# Minibinder variants against a Neisseriaceae thioredoxin domain

The binder covered a surface made mostly of loops on a thioredoxin domain-containing protein from Neisseriaceae. On one side lay a tryptophan and the start of a helix, around the Cys-Val-Pro-Cys motif. Beside them, two loops offered exposed backbone and largely small or nonpolar side chains.

Target sequence: MKKYVGLAALLAAAPLYAADLVNHADNRPASLDTGAQKRVQVVNVWATWCVPCRREMPALSQWYAAEKRQRRGVRVEMAGVALDKPADVSRFLQSVPVRYPILRYTGNDSTAWMRGLGNPTGALPFTVIRAPACGNYRKALLGEVSPQQLTQAVEAAAAQCRAG

Starting minibinder, 92 residues: MKVRIFLEEVNDEIVKEIENNGTVTLEVPGEPIITLKAMSLVPESEDKKPIYAFLTEGEVDEGLAKKLAKALHKKNGENPEDIDIDKYIAEV

This is the structural model for those sequences.
Amino acid sequence: MKKYVGLAALLAAAPLYAADLVNHADNRPASLDTGAQKRVQVVNVWATWCVPCRREMPALSQWYAAEKRQRRGVRVEMAGVALDKPADVSRFLQSVPVRYPILRYTGNDSTAWMRGLGNPTGALPFTVIRAPACGNYRKALLGEVSPQQLTQAVEAAAAQCRAG
Amino acid sequence: MKVRIFLEEVNDEIVKEIENNGTVTLEVPGEPIITLKAMSLVPESEDKKPIYAFLTEGEVDEGLAKKLAKALHKKNGENPEDIDIDKYIAEV
Repeated sequence: MKKYVGLAALLAAAPLYAADLVNHADNRPASLDTGAQKRVQVVNVWATWCVPCRREMPALSQWYAAEKRQRRGVRVEMAGVALDKPADVSRFLQSVPVRYPILRYTGNDSTAWMRGLGNPTGALPFTVIRAPACGNYRKALLGEVSPQQLTQAVEAAAAQCRAG
Repeated sequence: MKVRIFLEEVNDEIVKEIENNGTVTLEVPGEPIITLKAMSLVPESEDKKPIYAFLTEGEVDEGLAKKLAKALHKKNGENPEDIDIDKYIAEV
């Protein structure tokens, strides 16, 4: 109890990243933190009301399924982060199922959260390829993305992980 | 420069074009046909409709950016002469 100083102020500073994500499947806390592990992370931020987001998601799902069979010498993982309420996400996924994990953003400032990922405007869709332990690699893709764009960015990130 | 051009509310023609193509195509006199990628901004509240942003794929100069913004607003059923068009253009 001797080290609880300024708890309210410290808590206000801490919640902007790790505490603001849940796994949609079980509502348990989730995180994009990779620690020191060399891995490539694809993060797609979307919403059910975002028309171009809904357009790209079937192709992203197919890309992910194919990517799981690739041998890049580095682990590649993916998550889709929805900005919607749980019921809307569940309803959407019944009609547009995807093969990659779905998280939900539960914070109160998604634009600021996306700015930290490399999206200066908060516009959707937004896909970032990141490998923090591999020279802090980050490639932000604004707007609808193609499987070719994803493959190119993921291979660039993987190459940086293998070189370092 | 690459730019984003904003529409606060999109008409049915533009929504359908986004649904079909993920893009909007604009005809600007004296220019080739230009295609913009559609994006959506998070609404400020549940009561507000999303603002749409349309991203140029290649570099455009300021003059062309203004022409594209006027053409986009006209396609949305607005009169560009009644609009402060620069308000709806931002660099990426």

All structures and outcomes here were computed, and none was checked by experiment.

In the starting model, the binder's third strand ran across this surface. Its Ser40 made a backbone-to-backbone hydrogen bond with target Leu124, and its Lys37 hydrogen-bonded to the backbone of target Leu142 and Glu144. The end of the binder's first helix met target Val51 and Arg55. Each design was compared with the parent sequence, meaning the highest-ranked sequence up to that point.

## The third strand and the loop over target Trp49

The swap P43Y, in the loop after the third strand, was predicted to diminish binding greatly. Binder Pro43 had rested against target Trp49, whereas the tyrosine design could not be placed on the target with confidence. Proline restricts the backbone and stacks well on aromatic rings, so a larger, more mobile residue may have cost both loop shape and fit. The swap was dropped.

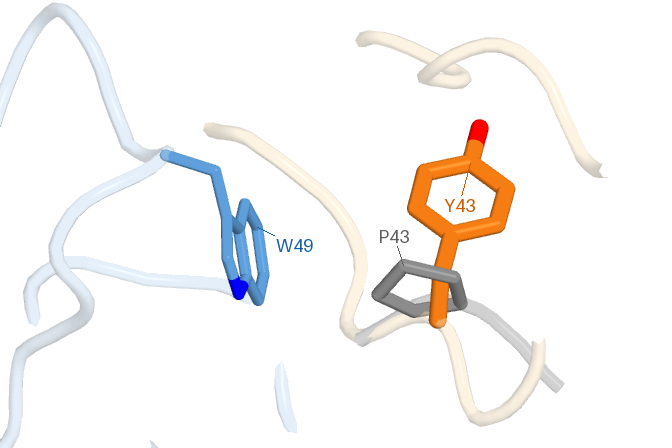
P43Y beside target Trp49, with the old side chain in gray, the new one in orange and the target in blue. Dashes in these pictures mark polar contacts in a single prediction; the text follows the consensus of the predictions, so the two can differ.

One position earlier, V42P ranked higher than the parent sequence. Both valine and proline lay against target Trp49, and binder Ile18 gained a contact with target Pro52. A second consecutive proline probably stiffened the loop in a shape that suited the tryptophan. This design became the parent sequence.

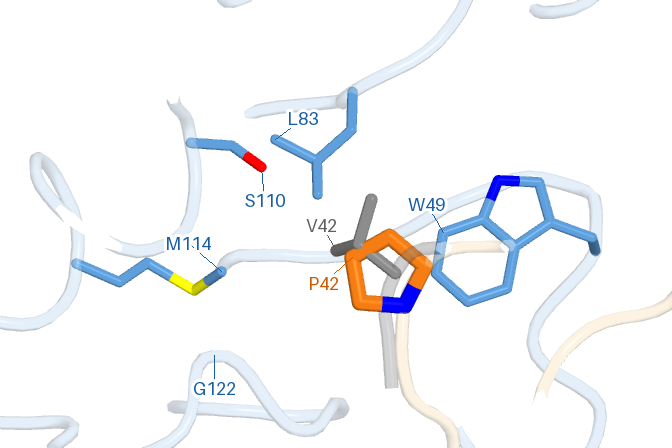
V42P with target Trp49, Leu83, Ser110, Met114 and Gly122.

L41P, in the third strand, was predicted to be very harmful. Binder Leu41 had touched target Ala123, but with proline there no reliable complex emerged. Proline lacks an amide hydrogen and fits poorly in most strands, so it may have distorted the backbone next to the bond between binder Ser40 and target Leu124. Leucine stayed.

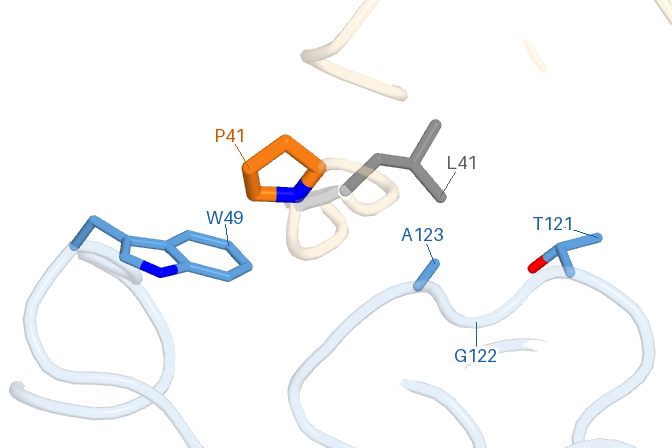
L41P laid onto the earlier design's pose, near target Trp49, Thr121, Gly122 and Ala123.

Further back along the strand, M39L left the ranking essentially unchanged. Binder Met39 had reached target Ala123, Leu124, Leu142 and Gly143, while leucine kept only Ala123 and Leu142. An aliphatic side chain bridging the two target loops appeared to be enough. The parent sequence retained methionine.

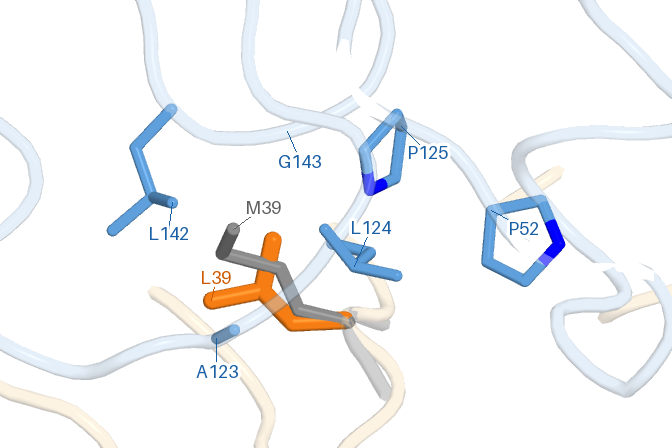
M39L among target Pro52, Ala123, Leu124, Pro125, Leu142 and Gly143.

## The sheet facing target Thr121 and Ala123

R4M, in the binder's first strand, was predicted to boost binding. Arginine had contacted only target Thr121, and methionine reached Ala123 as well. Elsewhere, binder Leu41 picked up target Gly122, binder Leu55 met target Leu142, and binder Val92 met target Pro120. In the first helix, Ile18 lost target Pro52 and Glu19 lost target Val51. A flexible, uncharged side chain plausibly let the sheet settle against a loop that offered arginine no countercharge. R4M was carried forward with V42P.

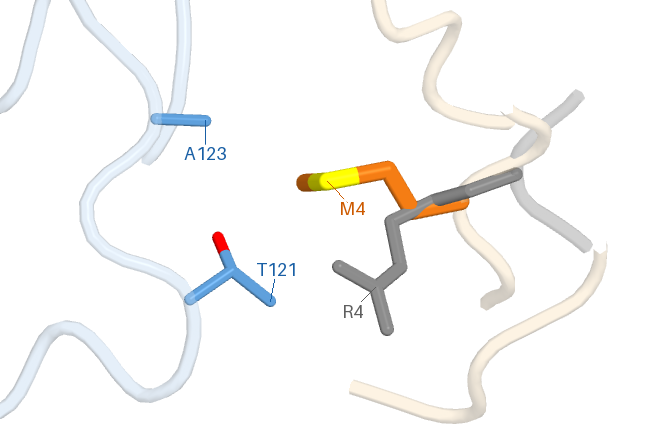
R4M next to target Thr121 and Ala123.

The M39F design was inferior by the score. Phenylalanine kept methionine's contacts with target Ala123, Leu142 and Gly143 but missed Leu124. Binder Met4 came away from target Thr121 and Ala123, and binder Leu55 from target Leu142. On the other side, binder Ile18 gained target Pro52, and binder Glu19 and Tyr52 gained target Val51. The rigid ring seemed to tip the binder toward the target helix at the expense of the loops, and it was not kept.

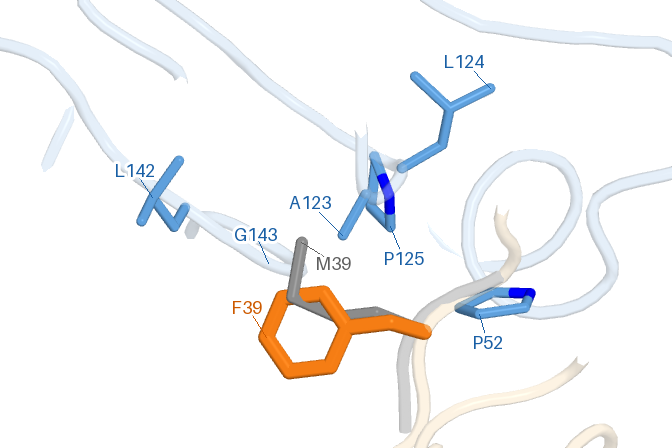
M39F surrounded by target Pro52, Ala123, Leu124, Pro125, Leu142 and Gly143.

## The binder's loops and C terminus

The paired loop swaps G22F/P43F ranked far lower. In the parent sequence, binder Gly22 had only grazed target Arg55 and Glu144, and binder Pro43 had leaned on target Trp49. The new design had no dependable docked position. Losing Pro43 could account for this, as the tyrosine design suggested, but replacing a loop glycine can also strain the backbone. The two effects could not be separated, and neither swap was retained.

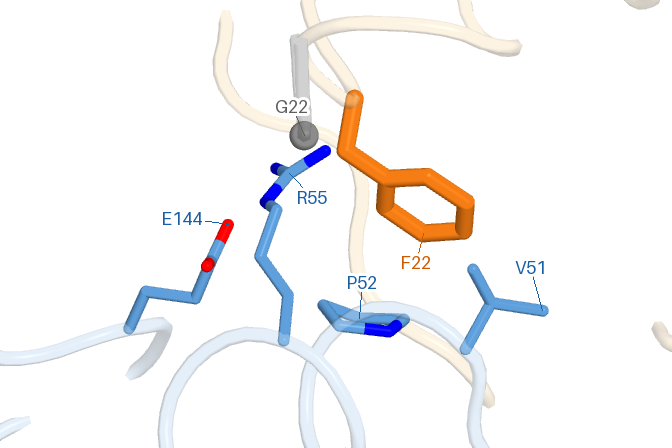
G22F near target Val51, Pro52, Arg55 and Glu144.

At the binder's C terminus, V92W was predicted to diminish binding. Tryptophan touched target Pro120 and Leu142 just as valine had, while binder Met4 lost target Ala123. The extra bulk found no new partner and may have propped the neighboring sheet away from the target. Valine remained.

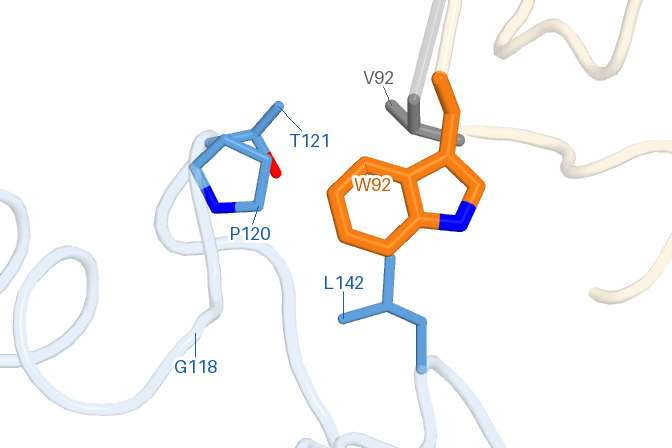
V92W with target Gly118, Pro120, Thr121 and Leu142.

## The central strands and their flanks

L41I was predicted to be harmless, though it brought no gain. Binder Leu41 had contacted target Gly122 and Ala123, and isoleucine held only Ala123. Unlike proline, isoleucine suits a strand well, which suggested that backbone shape mattered more here than touching the glycine. The parent sequence was unchanged.

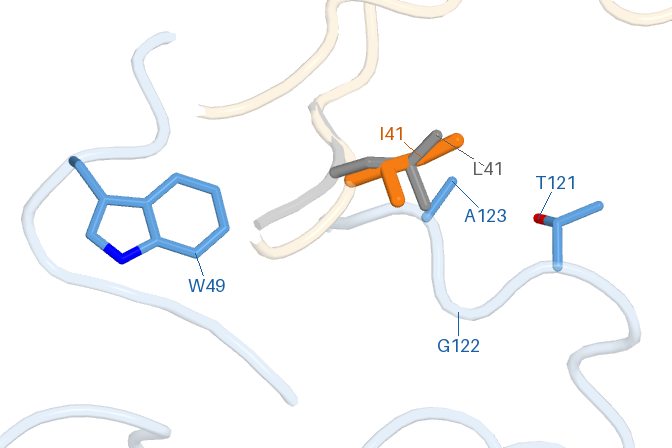
L41I beside target Trp49, Thr121, Gly122 and Ala123.

A design combining swaps in the third and fourth strands, L41V/L55W, was far inferior by the score. Binder Val41 kept target Ala123 and lost Gly122, and binder Trp55 met target Leu142 as leucine had. Binder Val92, however, lost both target Pro120 and Leu142. Since isoleucine had given up the same glycine contact at no cost, crowding by tryptophan was the likelier cause, although neither swap was tested alone. Both were discarded.

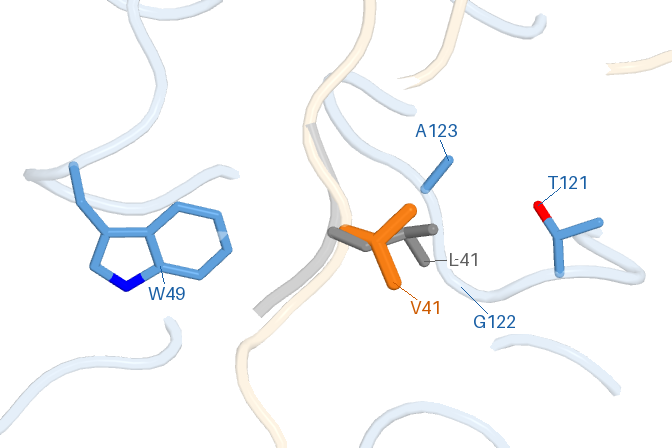
L41V with target Trp49, Thr121, Gly122 and Ala123.

With E46D, in the loop beyond the two prolines, the design ranked about level with the parent sequence. Binder Glu46 had formed a salt bridge with target Lys85 in the starting model but by now only brushed it, and the shorter aspartate made no consistent target contact. This charge pair apparently contributed little. Glutamate was left in place.

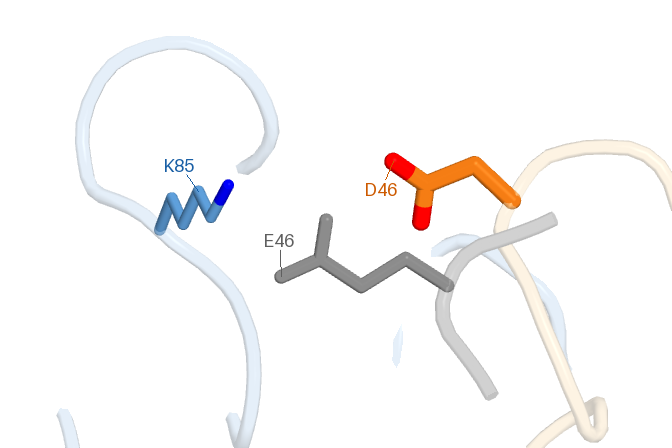
E46D and target Lys85.

M4Y/N20E, in the first strand and first helix, was neither superior nor inferior by the score. Binder Tyr4 held target Thr121 but not Ala123, and binder Glu20 kept asparagine's backbone hydrogen bond to target Arg55, a bond that needs no particular side chain. Binder Glu19 regained target Val51, while binder Leu55 and Val92 lost their packing against the target loops. Tyrosine may have been an acceptable uncharged substitute for methionine, or the swaps may have offset each other. The pair was not adopted.

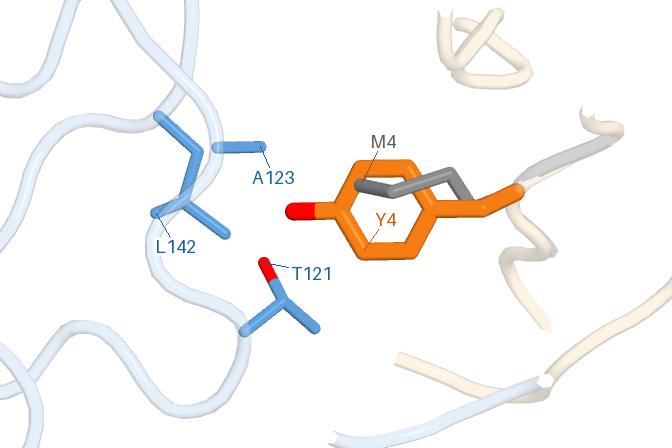
M4Y with the old binder laid onto the new pose, showing target Thr121, Ala123 and Leu142.

## Around the target helix at Val51 and Pro52

The third-strand swap A38G was predicted to be neutral. Alanine and glycine alike made only glancing contact with target Pro52, and binder Glu19 gained target Val51. The methyl group seemed to add little to the interface. Alanine stayed in the parent sequence.

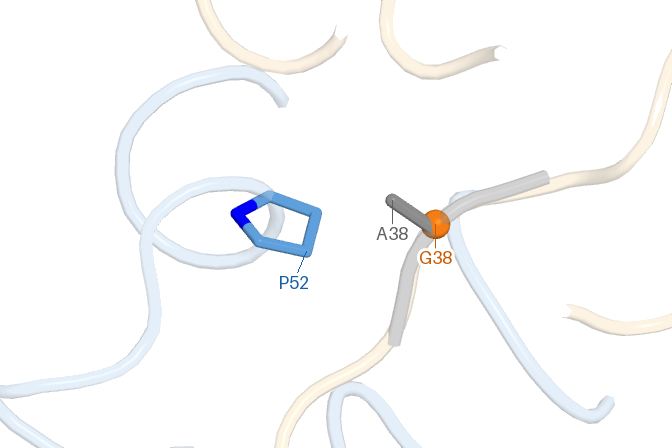
A38G opposite target Pro52.

I18V/S40K was predicted to diminish binding sharply. Binder Ile18 had sat against target Val51, and binder Ser40 had nestled by target Trp49 and Cys50 while pairing with the backbone of Leu124. The variant gave no trustworthy bound arrangement. A long, charged lysine probably could not fit where serine did, although shortening the helix residue may also have contributed. Neither swap went forward.

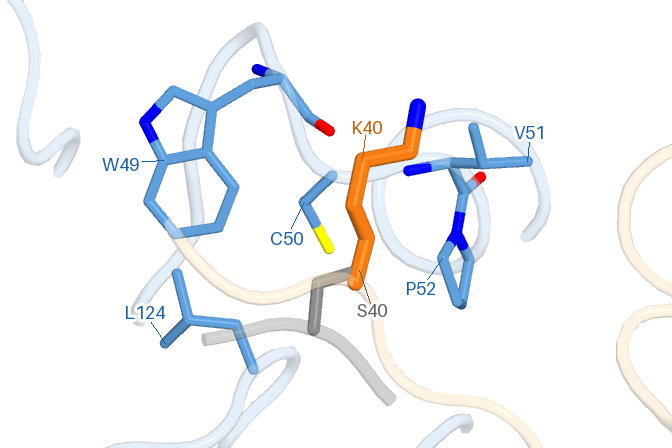
S40K laid onto the earlier design's pose, with target Trp49, Cys50, Val51, Pro52 and Leu124.

In the binder's first helix, V15L/E19I was predicted to be helpful. Neither valine nor leucine at position 15 had a lasting target contact, and Ile19 preserved glutamate's backbone hydrogen bond to target Arg55. The visible change was that binder Ile18 regained target Pro52. The swaps may have adjusted how the helix sat, but the contacts did not show which was responsible. Both were kept.

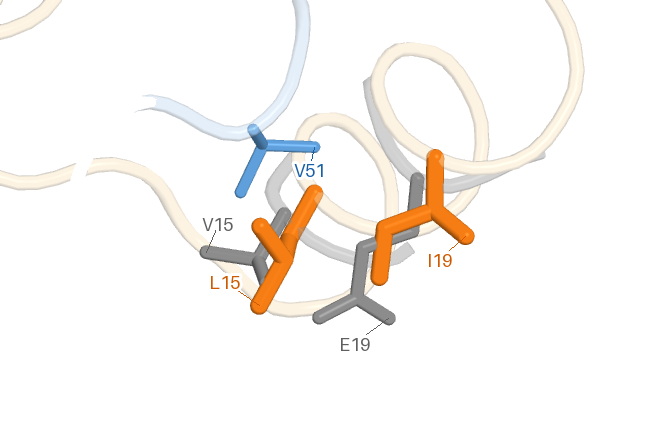
V15L/E19I near target Val51.

## The interface as a whole

The best design overall carried R4M/V15L/E19I/V42P. It ranked far higher than the start, and its interface was predicted with confidence.

Final sequence: MKVMIFLEEVNDEILKEIINNGTVTLEVPGEPIITLKAMSLPPESEDKKPIYAFLTEGEVDEGLAKKLAKALHKKNGENPEDIDIDKYIAEV

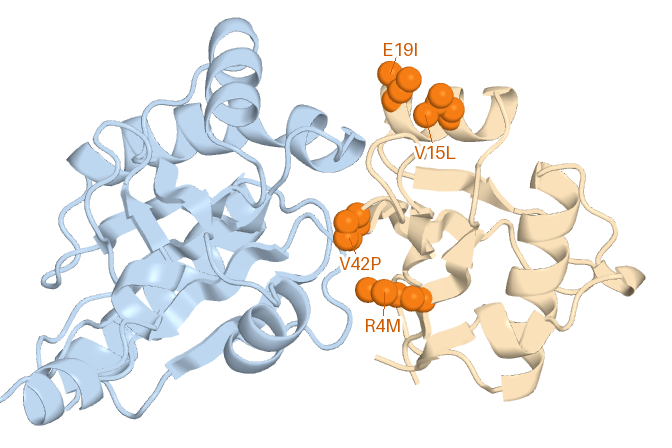
The whole final complex, with the target in pale blue, the binder in pale orange and the side chains that differ from the start as orange spheres.

The predictions favored a binder built around an intact third strand, with a small Ser40 paired to the backbone of target Leu124 and Lys37, which was never varied, bonded to the backbone of target Leu142 and Glu144. Along that strand they preferred aliphatic side chains: methionine or leucine at 39, and leucine or isoleucine at 41. Prolines at binder positions 42 and 43 suited target Trp49, and methionine outranked arginine at position 4, opposite target Thr121 and Ala123. In the first helix, Leu15 and Ile19 were favored as a pair, with Ile18 covering target Val51 and Pro52 and the backbone of binder residues 19 to 21 holding target Arg55.

The predictions disfavored proline at binder position 41 and bulky aromatic rings at 39, 43 and 92. Phenylalanine at 22, lysine at 40 and tryptophan at 55 also looked worth avoiding, though each was seen only alongside another swap.